# Designing a minibinder against regulator of ribonuclease activity B

The site on regulator of ribonuclease activity B, from Pseudomonadota, mixes aromatic rings with many acidic side chains. Burying a carboxylate strips away its water, so a binder has to cover this surface while giving the charges new partners. Every structure and binding outcome here is a computer model's prediction, and none is measured.

Target sequence: MNDDKQAIREINAVSSGDEVHVILHYLYVPSNEVANQISKDLKQRGFQVEERLGADCENWLVLAKHNAVPTEELIASVRQSLEEMMDSVGGEYDGWEAEMPDRDGNPPRLQ

Starting binder, 68 residues: SDLISNYYRFKNALENPGLYPQISEEDMERARELVRRYEEARTEEEKERILLELAILEEIIRRKAGRR

Structure prediction before any mutation:
């Protein structure tokens, strides 16, 4: 079982499995210029995007967000697309996470 | 900006630490200090810098947890 299947299982253990989550994809790229280029592409694909210098103070984090049910099919499809994008620019796809729904006392989600 | 959500997530973690076992005691203390500094900040510029520090801390916590 791959890491995505385990992550989805963990999400389904604490939610109904049919809920929409904010899903965050972590992309690291080698420069601000590349971050800007891929941010525009991601916005055109429907992601909300934040970009900043990453915690290592060397690579740039591009955080791609969207609302979806995190199914195996969706996650595999998005992972493949983002890994291909990262390969084309010398970046790294560093995985994803899902924010939990607000019903657990979390603050309102950003779109 | 989306950075304000980092502040709220860390406030929740500070109030409910059992829900966030992946956050070390050291990182929780750092988060507590940053949240306090945010609440005491007098300028929007300082608030923005603190929100960025919280986002970086969240990124560090994520890497320690090993999620990929």
């Amino acid at each position: 079982m791959n890491d995505d299947k385990q992550a989805i299982r963990e999400i389904n253990a604490v939610s109904s499995g049919d809920e929409v989550h904010v899903i965050l994809h972590y992309l690291y790229v080698p420069s601000n210029e590349v971050a800007n280029q891929i941010s525009k592409d991601l916005k055109q694909r429907g992601f909300q995007v934040e970009e900043r210098l990453g915690a290592d103070c060397e690579n740039w984090l591009v955080l791609a967000k969207h609302n979806a049910v995190p199914t195996e099919e969706l996650i595999a499809s998005v992972r493949q697309s983002l890994e291909e994008m990262m390969d084309s620019v010398g970046g790294e796809y560093d995985g994803w996470e899902a924010e939990m729904p607000d019903r657990d006392g979390n603050p309102p989600r950003l779109q | 900006s989306d950075l304000i959500s980092n502040y709220y997530r860390f406030k929740n973690a500070l109030e409910n630490p059992g829900l966030y076992p992946q956050i070390s005691e050291e990182d929780m203390e750092r988060a507590r200090e940053l949240v306090r500094r945010y609440e005491e900040a007098r300028t929007e510029e300082e608030k923005e810098r603190i929100l960025l520090e919280l986002a970086i801390l969240e990124e560090i916590i994520r890497r320690k947890a090993g999620r990929r």

Each design is compared with its parent, the best design up to that point.

## 1. R62Y

With R62Y, the model finds the binder far less likely to bind. In helix 3, R62 lies against target Y26, hydrogen bonds to the D94 backbone and forms salt bridges with D94 and E97. The mutant has no reliable pose; tyrosine may be too bulky to reproduce those polar contacts.

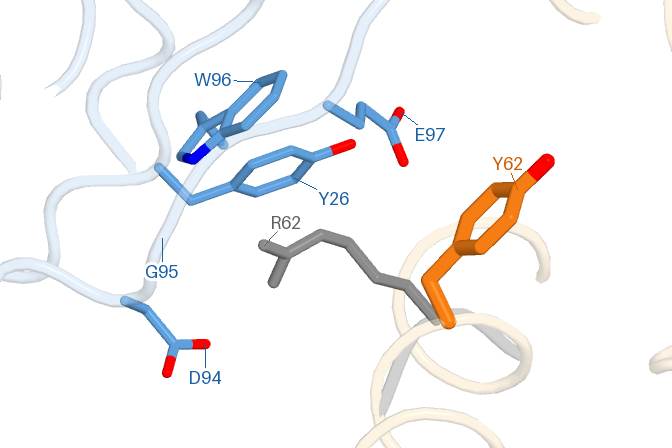
R62Y overlaid on the parent's pose near target Y26, D94 and E97, with the old side chain gray, the new orange and target residues blue. The close-ups each come from a single predicted structure, whose polar contacts are dashed; only those that persist from model to model count as bonds in the text.

## 2. R63W

R63W makes binding far less likely, by the model. The helix 3 arginine rests on target Y28, and with tryptophan the binder finds no dependable placement. A broad, rigid ring may not fit where a flexible chain does.

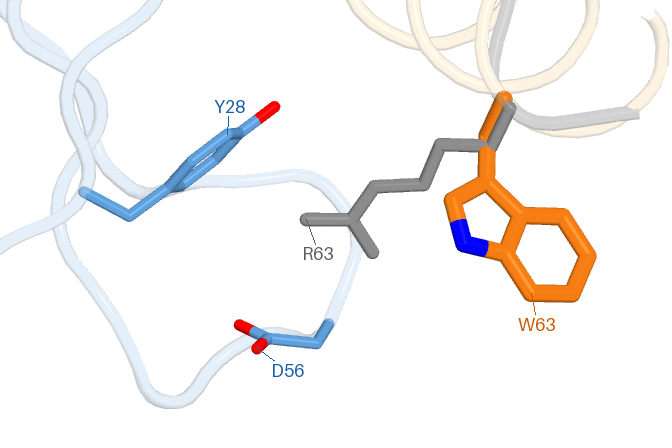
R63W overlaid on the parent's pose, beside target Y28 and D56.

## 3. D2L and A65N

Together, D2L and A65N are predicted to make binding more likely. Near the binder's N-terminus, D2 sits close to the like charge of target E50, whereas L2 packs against target E50, L63 and K65. Binder position 65, in helix 3, makes no lasting contact either way. Relief of repulsion is a plausible cause, though neither mutation is tested alone. Both carry forward.

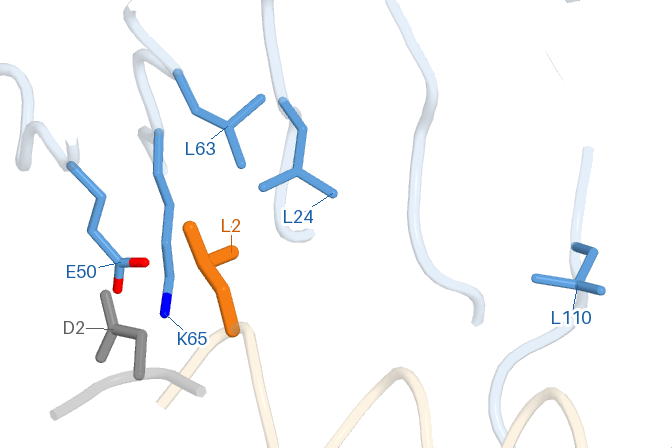
D2L among target E50, L63 and K65.

## 4. R9I and E59M

The pair R9I and E59M is far less likely to bind in the model. In helix 1, R9 pairs with target E97 and lies along P108 to L110. In helix 3, E59 hydrogen bonds to target Y28 and the A55 backbone and forms a salt bridge with R52. Hydrophobic replacements cannot make these polar links and no credible pose emerges, but the blame cannot be divided.

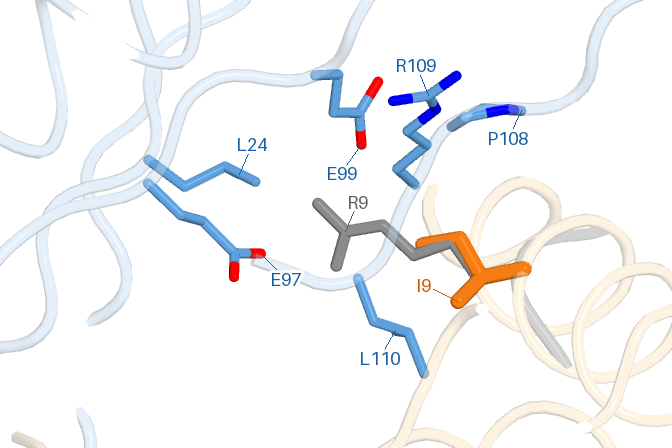
R9I overlaid on the parent's pose, near target E97, R109 and L110.

## 5. R62Y

On the current parent, R62Y again leaves binding far less likely, by the model. The arginine contacts target Y26 and D94, and tyrosine yields no trustworthy pose. The mutations from design 3 do not rescue it.

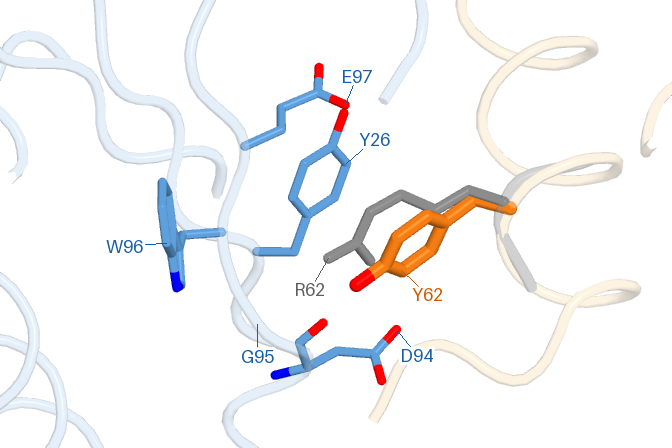
R62Y overlaid on the parent's pose, near target Y26 and D94.

## 6. N12Q and R63L

The model rates N12Q with R63L far less likely to bind. N12, in helix 1, touches target P107, while R63 now forms a salt bridge with target D94. No reliable pose remains. Leucine cannot pair with the acid, but the longer glutamine could also be responsible.

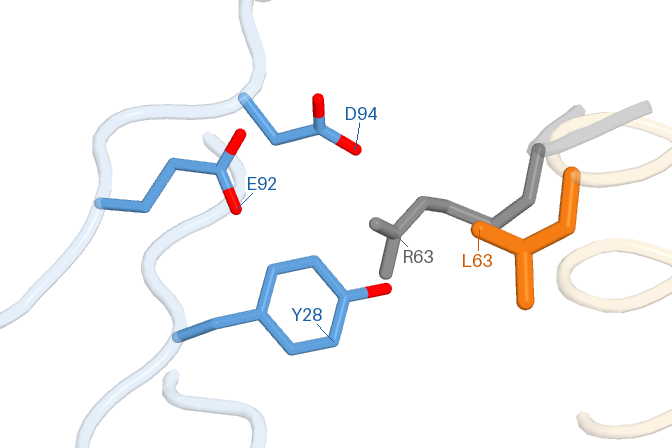
R63L overlaid on the parent's pose, near target Y28 and D94.

## 7. E58R

E58R sharply lowers the predicted likelihood of binding. In helix 3, E58 hydrogen bonds to target Y26 but sits near the like charge of E97. Reversing the charge looks helpful, yet the mutant has no settled pose. The new arginine may crowd or repel binder R62, one turn away.

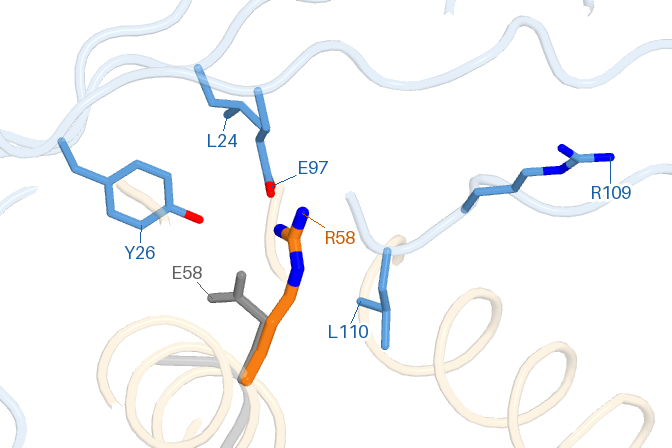
E58R overlaid on the parent's pose, near target Y26 and E97.

## 8. R62H

R62H is far more likely to bind, by the model. Histidine gives up the salt bridge to target D94 but keeps the backbone hydrogen bond and the Y26 contact. It also packs along target G95, W96 and E97 and hydrogen bonds to E97. The pose shifts, bringing binder L3 against target E50. A compact ring with two polar nitrogens seems to fit this strand better than arginine or tyrosine. H62 joins the parent.

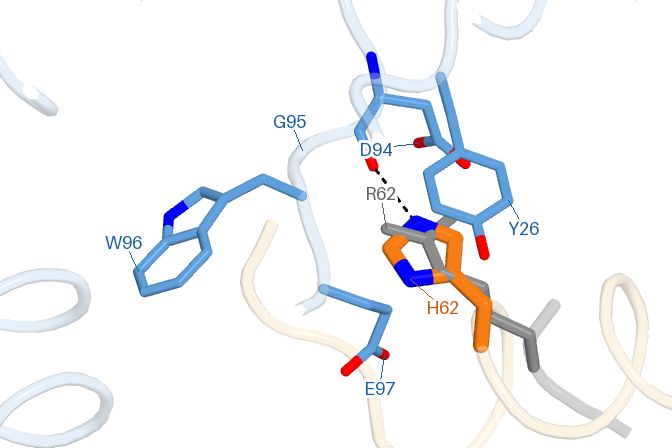
R62H beside target Y26 and the stretch from D94 to E97.

## 9. R9K

R9K leaves the predicted chance of binding about the same. Lysine still lies against target E99, while the salt bridge moves from E99 to E97. One acidic partner apparently serves as well as the other, and the parent keeps R9.

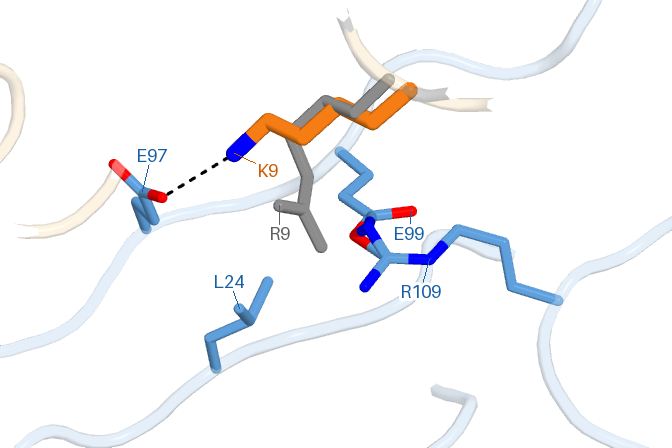
R9K near target E97 and E99.

## 10. N16E

Binding becomes far less likely with N16E, according to the model. N16, in the loop after helix 1, hydrogen bonds to and packs against target R103. Glutamate keeps only the packing and forms no salt bridge. Extra negative charge may suit this acidic target poorly, though the contacts hardly explain so large a drop.

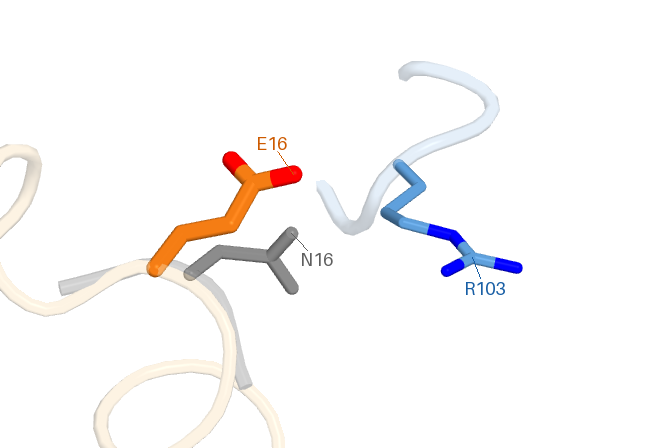
N16E beside target R103.

## 11. N12Y

The model judges N12Y far less likely to bind. Asparagine hydrogen bonds to the backbone of target M100 and touches D102, whereas tyrosine only leans on M100. Binder N16 also loses its packing against target R103, suggesting that the large ring disturbs the fit along this loop.

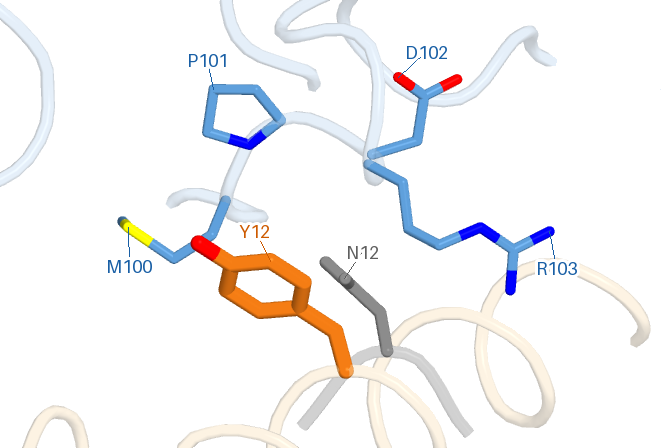
N12Y beside the target loop from M100 to R103.

## 12. E58R

On the parent carrying H62, E58R is more likely to bind, by the model. It trades glutamate's contacts with target Y26 for packing on L24 and salt bridges with E97 and E99. Binder R9 also pairs with target E97. This parent differs from that of design 7 only by R62H, so histidine or the shifted pose probably makes room for the charge. R58 carries forward.

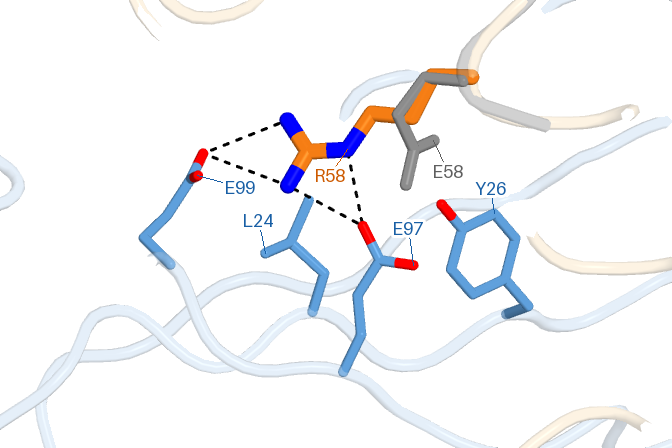
E58R among target L24, Y26, E97 and E99.

## 13. Y20R and R68H

Y20R with R68H is predicted to be less likely to bind. Binder loop residue Y20 rests on target M100, while arginine there finds no steady partner. The terminal R68 touches target A7, pairs with E10 and makes a backbone hydrogen bond with W96; histidine swaps these for a hydrogen bond to D94. Either loss could account for the decline.

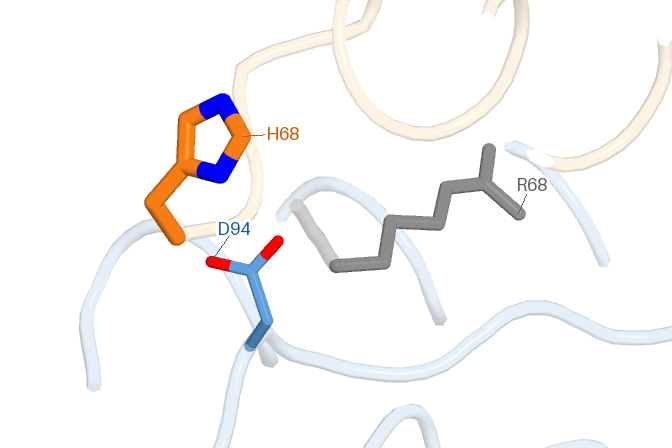
R68H near target D94, with the parent laid onto the new pose.

## 14. H62K

With H62K, modelled binding is far less likely. Histidine packs against target Y26 and W96 and hydrogen bonds to E97 and the D94 backbone, while lysine gives no convincing pose. Positive charge alone appears insufficient here, and shape and hydrogen-bond geometry probably matter more.

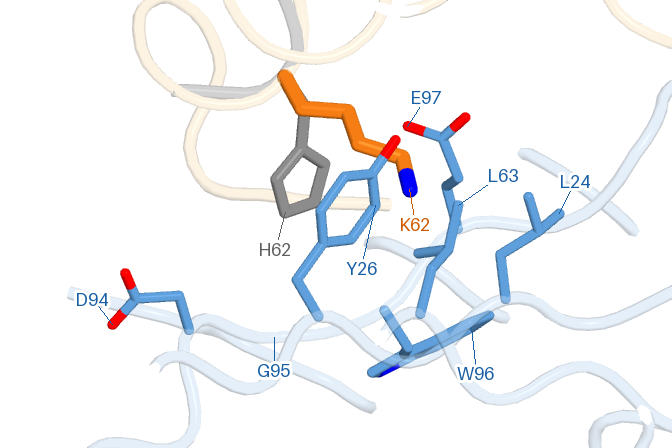
H62K overlaid on the parent's pose, near target Y26, D94, W96 and E97.

## 15. G66R

G66R is about as likely to bind as the parent, by the model. Glycine in the binder's tail has no steady contact. Arginine adds a salt bridge to target D94, but binder H62 loses its hydrogen bond to target E97. The two effects may cancel, and G66 stays.

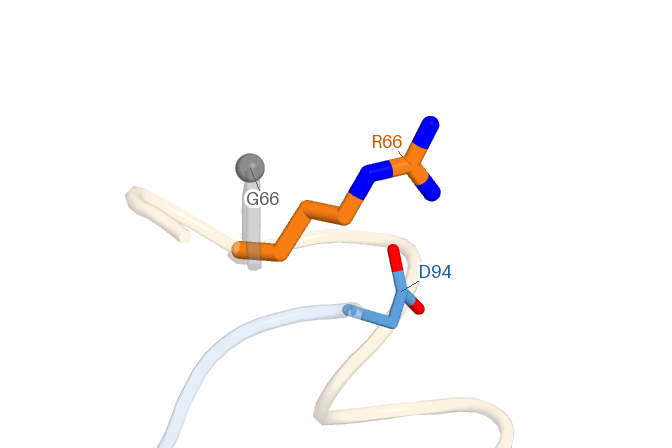
G66R beside target D94.

## 16. E15V and R63K

Combining E15V and R63K makes binding far less likely in the model. E15, in helix 1, only grazes target R103, while R63 lies on target Y28 and pairs with D94. The mutant has no dependable pose. Lysine keeps the charge but lacks arginine's flat guanidinium, which may matter; valine could also weaken the helix.

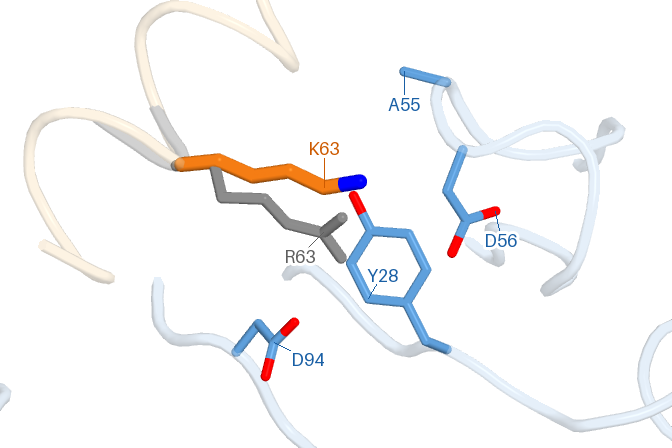
R63K overlaid on the parent's pose, near target Y28 and D94.

## 17. R9F

The model sees little change in the likelihood of binding with R9F. Phenylalanine replaces the salt bridge to target E97 with packing on E99. Binder S5, N6 and L19 gain contacts, while N12 and N16 lose some. Charge at position 9 thus seems dispensable on this parent, which retains R9.

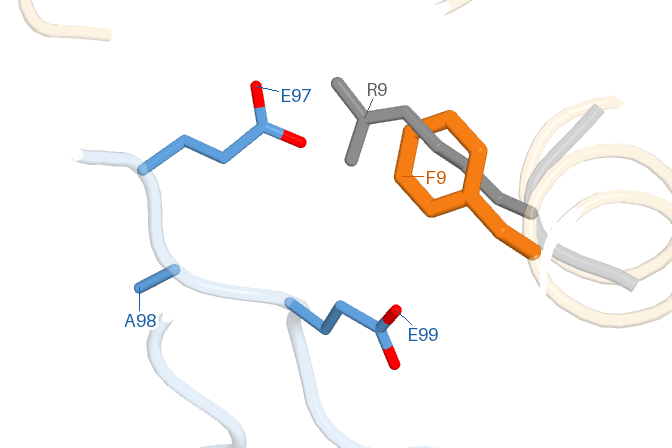
R9F near target E97, A98 and E99.

## What this target wants from a binder

The best design overall is design 12. It carries D2L, A65N, R62H and E58R, has a confidently modelled interface, and is predicted to be far more likely to bind than the start.

Final sequence: SLLISNYYRFKNALENPGLYPQISEEDMERARELVRRYEEARTEEEKERILLELAILREIIHRKNGRR

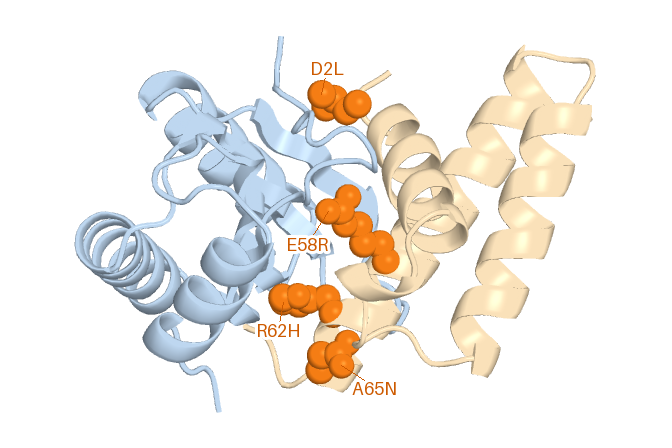
The final complex, with the target pale blue, the binder pale orange and side chains that differ from the start as orange spheres.

The predictions favor an interface centered on binder helix 3. Position 62 does best with histidine, fitted against target Y26 and W96 and hydrogen bonded to E97 and the D94 backbone. Arginine at 58 reaches target E97 and E99, but helps only with H62 in place. Binder E59 meets target Y28 and R52, and R63 spans target Y28 and D94. Both are worth keeping, although only R63W tests either position alone.

Around this core, the model prefers small, neutral amides at binder positions 12 and 16, against the target loop from M100 to R103. Paired mutations give weaker support to leucine at 2, tyrosine at 20 and arginine at 68. Position 9 accepts arginine, lysine or phenylalanine.

The predictions argue against tyrosine or lysine at 62, tryptophan at 63, tyrosine at 12, glutamate at 16, and arginines at both 58 and 62. Despite the site's acidity, added positive charge is favored only where its shape and its neighbors allow it to fit.